Side-chain replacements in a minibinder against a bacterial general stress protein

The surface covered by the binder ran across strands, short helices and loops of the FMN-binding split barrel domain of a bacterial general stress protein. It combined exposed aromatic and other nonpolar side chains with charged ones. The binder was a helical miniprotein of 63 residues. All structures and statements about binding here came from computation, and none from experiment.

Target sequence: MMQLTLASLAEKMKDIDFAMLSTHADDGQIGARPMSNNRDVAYGGDSYYFTTEDTLMVKDIERDPRVGLSFQGRTGLLKQNPLFIAVEGRADLIRDRDAFEAHWNSDLQGWFEEGPDTPGLVMIRVHAERAHVWDGENEAEMELG

Starting binder sequence: MDEERERLTYLTLLEMQLRESDQFRPFSEEEKQALLEAARELVETRGRKVSPRKVFSEFLASR

Structure prediction before any mutation:
Amino acid sequence: MMQLTLASLAEKMKDIDFAMLSTHADDGQIGARPMSNNRDVAYGGDSYYFTTEDTLMVKDIERDPRVGLSFQGRTGLLKQNPLFIAVEGRADLIRDRDAFEAHWNSDLQGWFEEGPDTPGLVMIRVHAERAHVWDGENEAEMELG
Amino acid sequence: MDEERERLTYLTLLEMQLRESDQFRPFSEEEKQALLEAARELVETRGRKVSPRKVFSEFLASR
């Protein structure tokens, strides 16, 4: 019997480079785009992404903070089961400089030349409310609140 | 070795960020395609030192 805990979810998340972030677009459509995960930080129920004020994802989240994150585990290794993770979450838009520093990594410097002082910088925190995992033949879900 | 995969990954994320920008949305389809081609060319010549802001500024300056 598969039991999903935050620790086991974090273990499944740790090698996943990208997630698709889904937002409520204007006109009732669903917008989605790839976002780069920071694999240097263990998953604790929140996902953090950087963007700027002048983007559709920020406007969508300001309109409606309900979002989805979809993760797919690595494929192409002989022993790995297919792994899929769906997160139902809520996004916060964080503009605090100290928070930027806490989640910064060197890979971001090329995107944001002025570092955490980049004009218009926004960090998206997606708090997972529910996670659903498909790991090979096993399936589980959990509430994270 | 994996240099082409890394370049394509970087380009994919750059194109996503450009498409997310408010400046991109009002462009005509022809302008959108031209901007994305310009981004592709800049990544080819400069690698990972091409930010979305640089792509927009250079594209707008070239019009």

In the starting model, the binder's first helix lay across target F18, P34 and W111. The end of that helix and the following loop met target R33 and the stretch from D54 to K59, while R53 in the binder's third helix paired with target E114. A script chose the replacements. Each variant was made from, and compared with, the working design, meaning the best design up to that point.

1. With T12I, the variant was expected to be a stronger binder than the starting design. Binder T12, in the first helix, had made no lasting contact with the target, whereas isoleucine just grazed target P34. Binder L13 meanwhile lost its contact with target F18. A nonpolar side chain may have suited the edge of the proline ring better than a hydroxyl did, although so light a touch explained little. This variant became the working design.

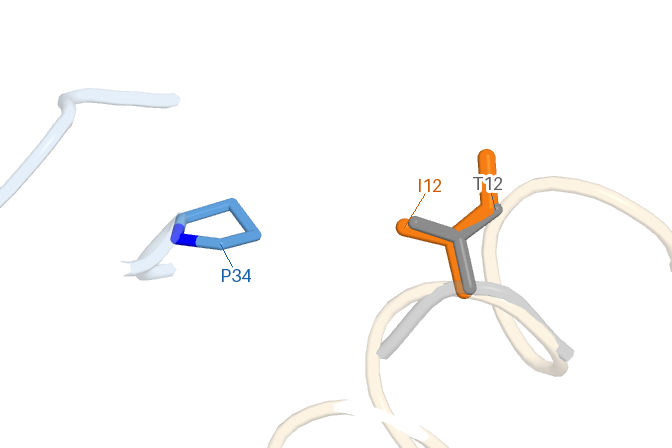
T12I beside target P34, with the old side chain in gray, the new one in orange and target residues in blue. Each close-up shows one of several predicted models, with close polar atoms joined by dashes; the text counts only contacts that most of the models share.

2. S57R left the predicted binding essentially unchanged. Neither serine nor arginine at this position in the binder's third helix held a contact with the target, so the added charge had no evident partner in this model. The replacement was not kept.

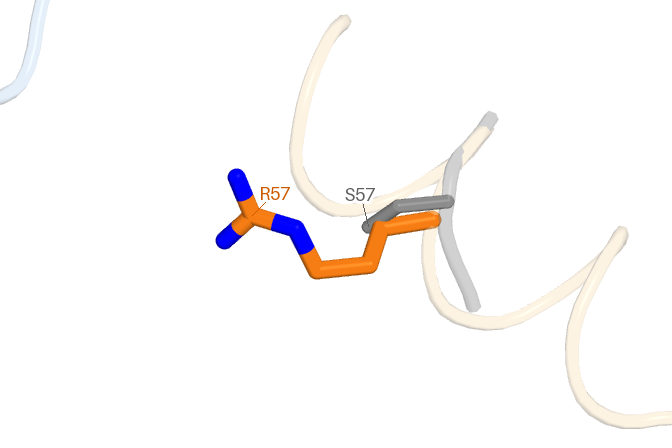
S57R, with no target residue near enough to be drawn.

3. The M16A variant was expected to be a stronger binder. Methionine in the binder's first helix had rested against target R33 and P34, and alanine kept only the contact with P34. Nearby, binder L13 regained target F18, Q17 settled against target W111 and E20 against target R33, although binder S51 lost its packing with target E113. Removing a long side chain probably let the helix sit more snugly on the target's strands, a gain that would have outweighed the methionine's own contact. A16 was carried forward.

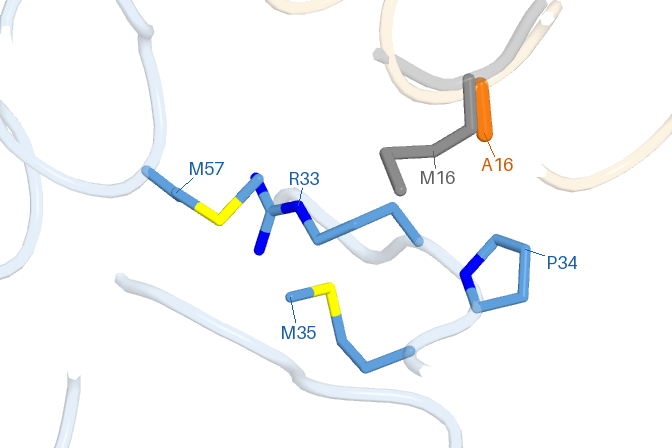
M16A with target R33, P34, M35 and M57.

4. Y10I, E20D and S57R together gave a variant that was expected to be a stronger binder. Binder D20, at the end of the first helix, preserved the glutamate's salt bridge to target R33 and its hydrogen bonds to the backbone of target L56 and M57. It also added a hydrogen bond to the L56 backbone, and its packing shifted from R33 and T55 toward L56. The shorter acid thus appeared well matched to this site. Binder R57 now formed a salt bridge with target E113, which it had not done in variant 2, while I10 only brushed target W111, where tyrosine had made fuller contact. Elsewhere, binder K49 gained a hydrogen bond to the backbone of target D107, and binder Q17 and P52 loosened from W111. The gain could not be assigned to one replacement, and all three entered the working design.

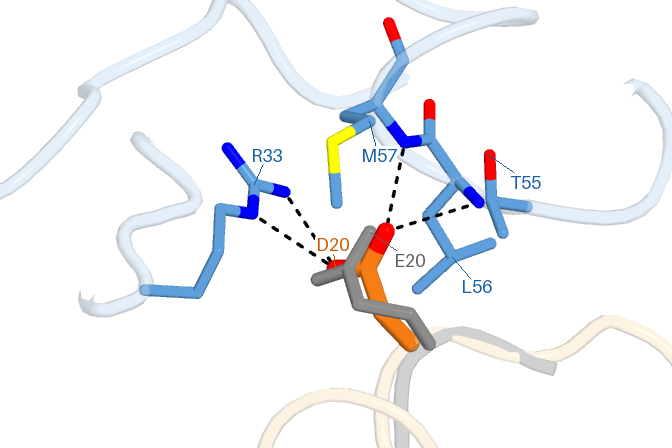
E20D with target R33, T55, L56 and M57.

5. For T9K, the expected binding was about that of the working design. Lysine in the binder's first helix kept the threonine's contact with target F18 and added a salt bridge to target D17. Binder L13 also reached target M35 and binder Q17 hydrogen-bonded to target T51, but binder R25 lost a salt bridge to target D26. These changes may have offset each other, and an ion pair exposed to water often contributes little. Threonine was retained.

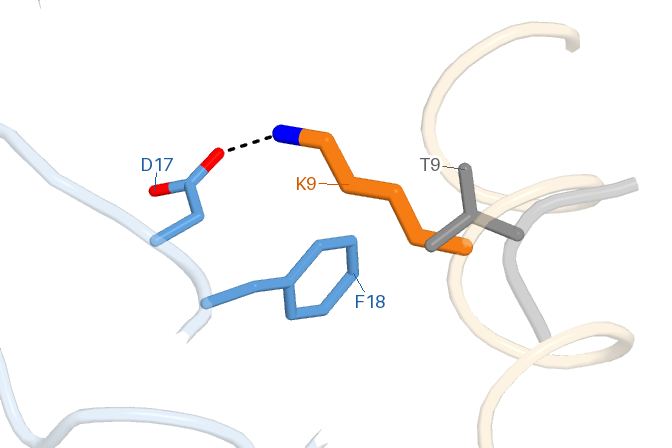
T9K with target D17 and F18.

6. Combining S21T, K49P and K54R made no appreciable difference to predicted binding. In the loop before the binder's third helix, P49 lay against target G110 and W111 as lysine had, but could not supply the hydrogen bond to the backbone of target D107. Binder R54 turned a marginal contact with target E113 into a salt bridge, and binder I10 closed on W111. Binder T21, like serine, only skimmed target D54 and T55. Gains and losses seemed to balance, and none of the three was adopted.

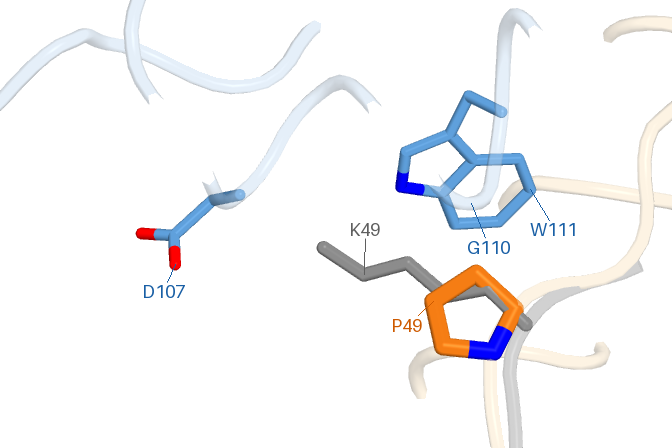
K49P with target D107, G110 and W111.

7. The variant carrying L13A, L14R and A16F was expected to be a much weaker binder. It could not be placed reliably on the target, so only the former contacts offered clues. Binder L13 had spanned target F18, P34 and W111, binder L14 had leaned on W111, and binder A16 had sat against P34. The replacements removed much of one leucine, put a charge in place of the other and introduced bulk where trimming had helped. Any of these could have disrupted the nonpolar face of the first helix, and the variant was discarded.

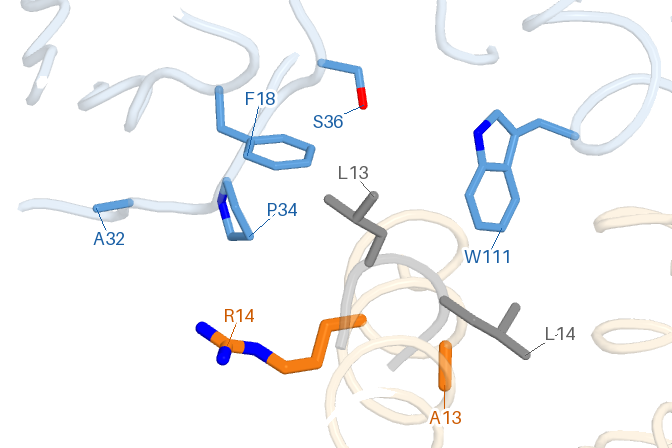
L13A and L14R, laid onto the pose of the working design, with target F18, A32, P34, S36 and W111.

8. Q17M alone was expected to make a much weaker binder. Locally the change looked favorable: glutamine in the binder's first helix had hardly reached target W111, whereas methionine lay against it, as binder I10 and P52 now also did. However, binder K49 lost both its contact with W111 and its hydrogen bond to the target D107 backbone, and binder R25 lost its salt bridge to target D26. Methionine may have competed with K49 for room around the tryptophan, though the contacts did not fully explain so large a decline. Glutamine stayed in the working design.

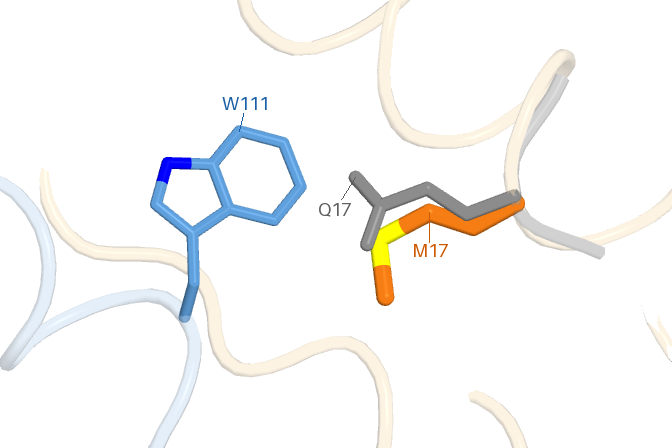
Q17M with target W111.

9. S21T on its own was expected to bind about as well as the working design. Both side chains in this binder loop made only glancing contact with target D54 and T55, so the extra methyl group apparently found nothing to fill. It was not carried forward.

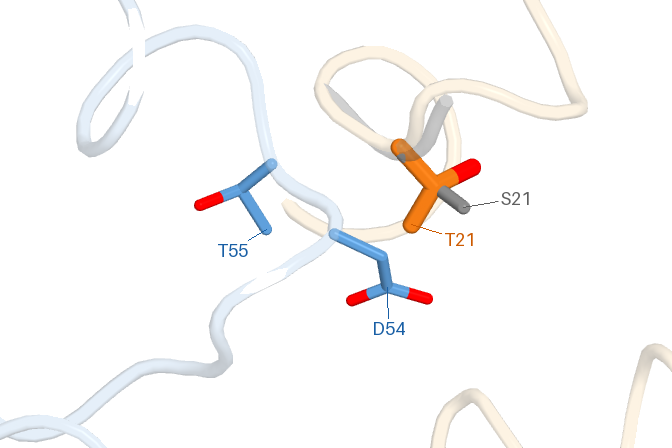
S21T with target D54 and T55.

10. A much weaker binder was expected from I10E, L13W and P52N. Tryptophan at binder position 13 still met target F18 and W111 but lost P34. Binder E10 lay against W111, setting a carboxylate beside a largely nonpolar ring, and binder N52 gave up the proline's faint contact with that ring. The salt bridge between binder R25 and target D26 also disappeared. Excess bulk and added polarity around W111 were both plausible causes, and this variant could not separate them. The working design was unchanged.

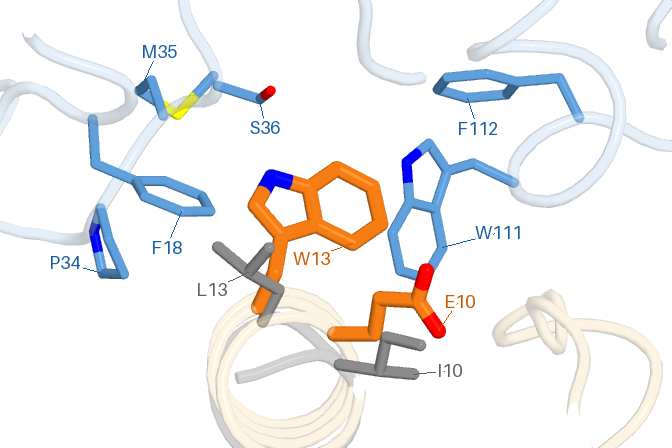
L13W and I10E with target F18, P34, M35, S36, W111 and F112.

11. With L14E, D20E and D22N, the design was expected to be a much weaker binder, and no trustworthy bound arrangement emerged. Binder L14 had covered part of target W111, a role poorly suited to glutamate. Binder D22 had formed a salt bridge with target K59 and a backbone hydrogen bond with target D54, and asparagine removed the charge needed for the former. Glutamate at binder position 20 had engaged target R33, L56 and M57 in earlier designs, so it seemed the least likely cause of the lost placement. All three were rejected.

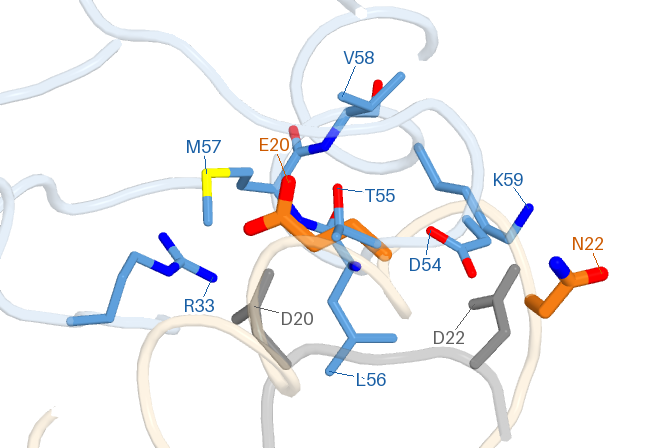
D20E and D22N, superimposed on the working design's pose, with target R33 and D54 through K59.

12. The combination of T9K, Q17M, E41Q and K49P was expected to be a stronger binder. Binder M17 now lay against both W111 and F112 of the target, and binder I10 also settled on W111. Binder P49 held target G110 and W111, without the lysine's hydrogen bond to D107. Binder K9 paired with target D17 while keeping F18, and binder L13 exchanged target P34 for M35 and S36. Position 41, in the binder's second helix, stayed clear of the target before and after. The contrast with variant 8 showed that the effect of M17 depended on the other residues present. One reading was that compact proline could share the tryptophan with methionine where lysine could not, but that pair was never tested alone. All four replacements were carried forward.

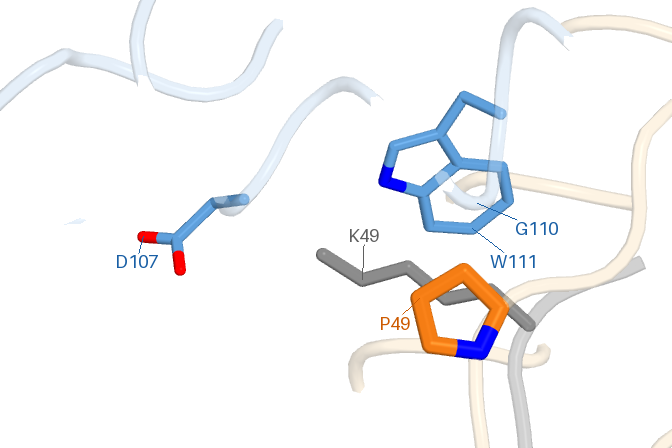
K49P with target D107, G110 and W111.

13. E3R produced no real change in expected binding. The position lay near the start of the binder's first helix, and neither side chain engaged the target, which probably explained why even a charge reversal was tolerated. Glutamate was kept.

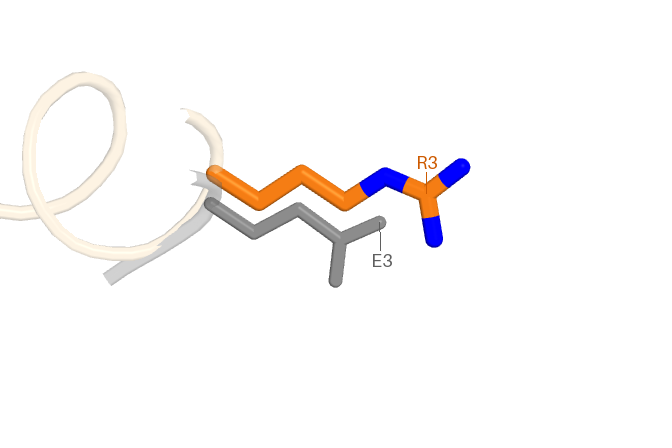
E3R, with no target residue within drawing distance.

14. The L14F, D20S and R53E variant was expected to be a much weaker binder. Its position on the target was too uncertain for new contacts to be read. Serine at binder position 20 could not reproduce the salt bridge to target R33. Binder R53 had paired with target E113 and E114, which a glutamate would tend to repel. Phenylalanine at binder position 14 remained nonpolar but may have fitted target W111 less well than leucine. The individual effects were unresolved, and the variant was dropped.

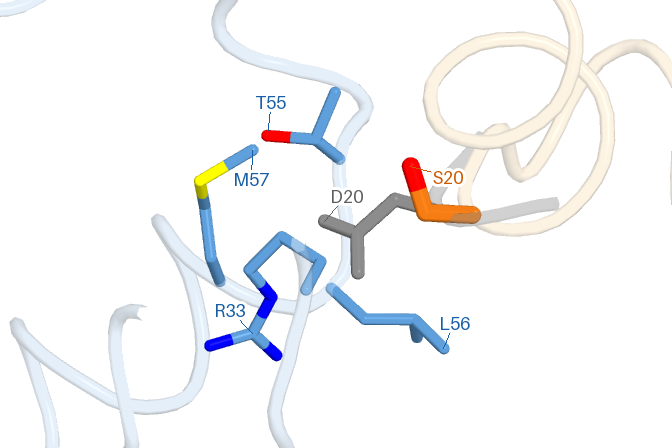
D20S, with target R33, T55, L56 and M57.

15. Taken together, D20E, R25K, P49F and R53L were expected to yield a much weaker binder. Binder L53 lost the salt bridges to target E113 and E114, and binder K25 lost the arginine's slight contact with target L56. Binder E20 kept the salt bridge and hydrogen bonds of D20, and binder F49 still covered target G110 and W111. However, binder I10 and M17 left W111 as P52 moved onto it, and binder R5 replaced K9 as the partner of target D17. Loss of the charge at position 53 and crowding by phenylalanine were the likeliest explanations. None of the replacements was retained.

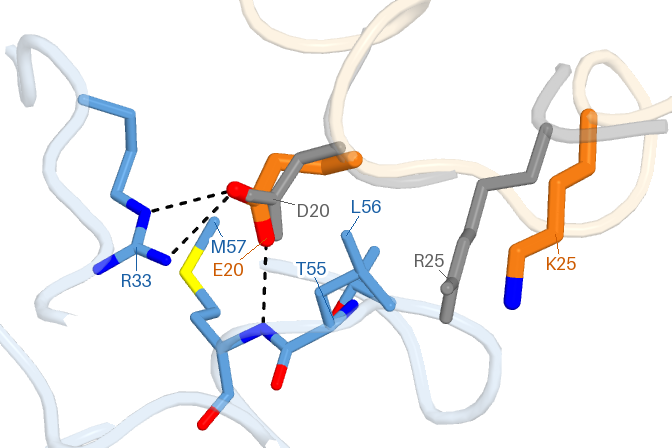
D20E and R25K with target R33, T55, L56 and M57.

16. L13Y, R53M and R57N gave a variant expected to be a much weaker binder. Binder Y13 kept target M35, S36 and W111 and formed a hydrogen bond to the backbone of target F50, but lost F18. Neither M53 nor N57 of the binder engaged the target, so their salt bridges to E113 and E114 vanished. Binder S51 also lost its hydrogen bonds to target G110 and E113 and its contact with W111. The third helix and preceding loop appeared to have let go of the target, although the tyrosine may have contributed to the decline. The variant was set aside.

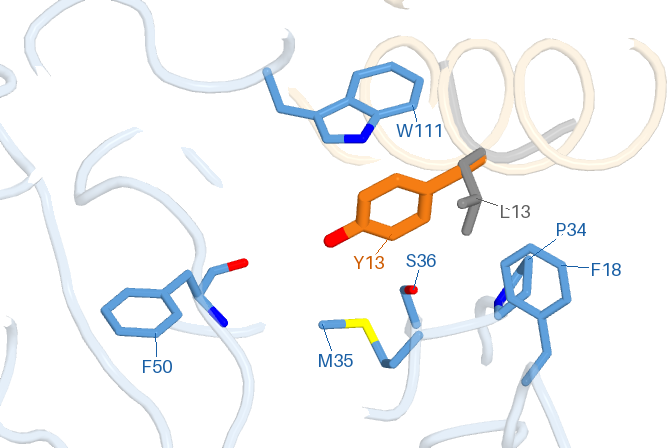
L13Y with target F18, P34, M35, S36, F50 and W111.

The best design overall was variant 12, which carried T9K, Y10I, T12I, M16A, Q17M, E20D, E41Q, K49P and S57R. It was expected to be a much stronger binder than the starting design, and its interface was modelled with confidence.

Final binder sequence: MDEERERLKILILLEAMLRDSDQFRPFSEEEKQALLEAARQLVETRGRPVSPRKVFREFLASR

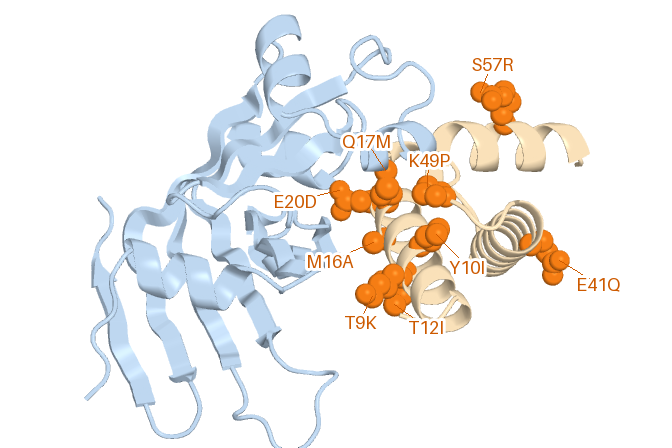
The final complex, with the target in pale blue, the binder in pale orange and side chains differing from the start as orange spheres.

The predictions favored a nonpolar cluster of moderately sized side chains around target W111, supplied by binder I10, L13, L14, M17 and P49, with L13 also reaching target F18, M35 and S36. They favored a small residue at binder position 16, against target P34, and isoleucine over threonine at position 12. Methionine at position 17 was favored only in combination, possibly because of proline at position 49.

Around this cluster, the favored design matched the target's charges. Binder D20 met target R33 and the backbone of L56 and M57, binder D22 met target K59, and binder R53 and R57 faced the acidic loop bearing target E113 and E114, with binder S51 hydrogen-bonding alongside. Extra basic residues at binder position 9 or at the remote position 3 brought no predicted gain on their own. Every variant that replaced L13, L14 or R53, or removed the acid at position 20 or 22, was predicted to bind much more weakly, though each carried other replacements too. With that caveat, the predictions favored keeping these residues, and avoiding acids beside target W111, added aromatic bulk in the cluster and loss of positive charge opposite target E113 and E114.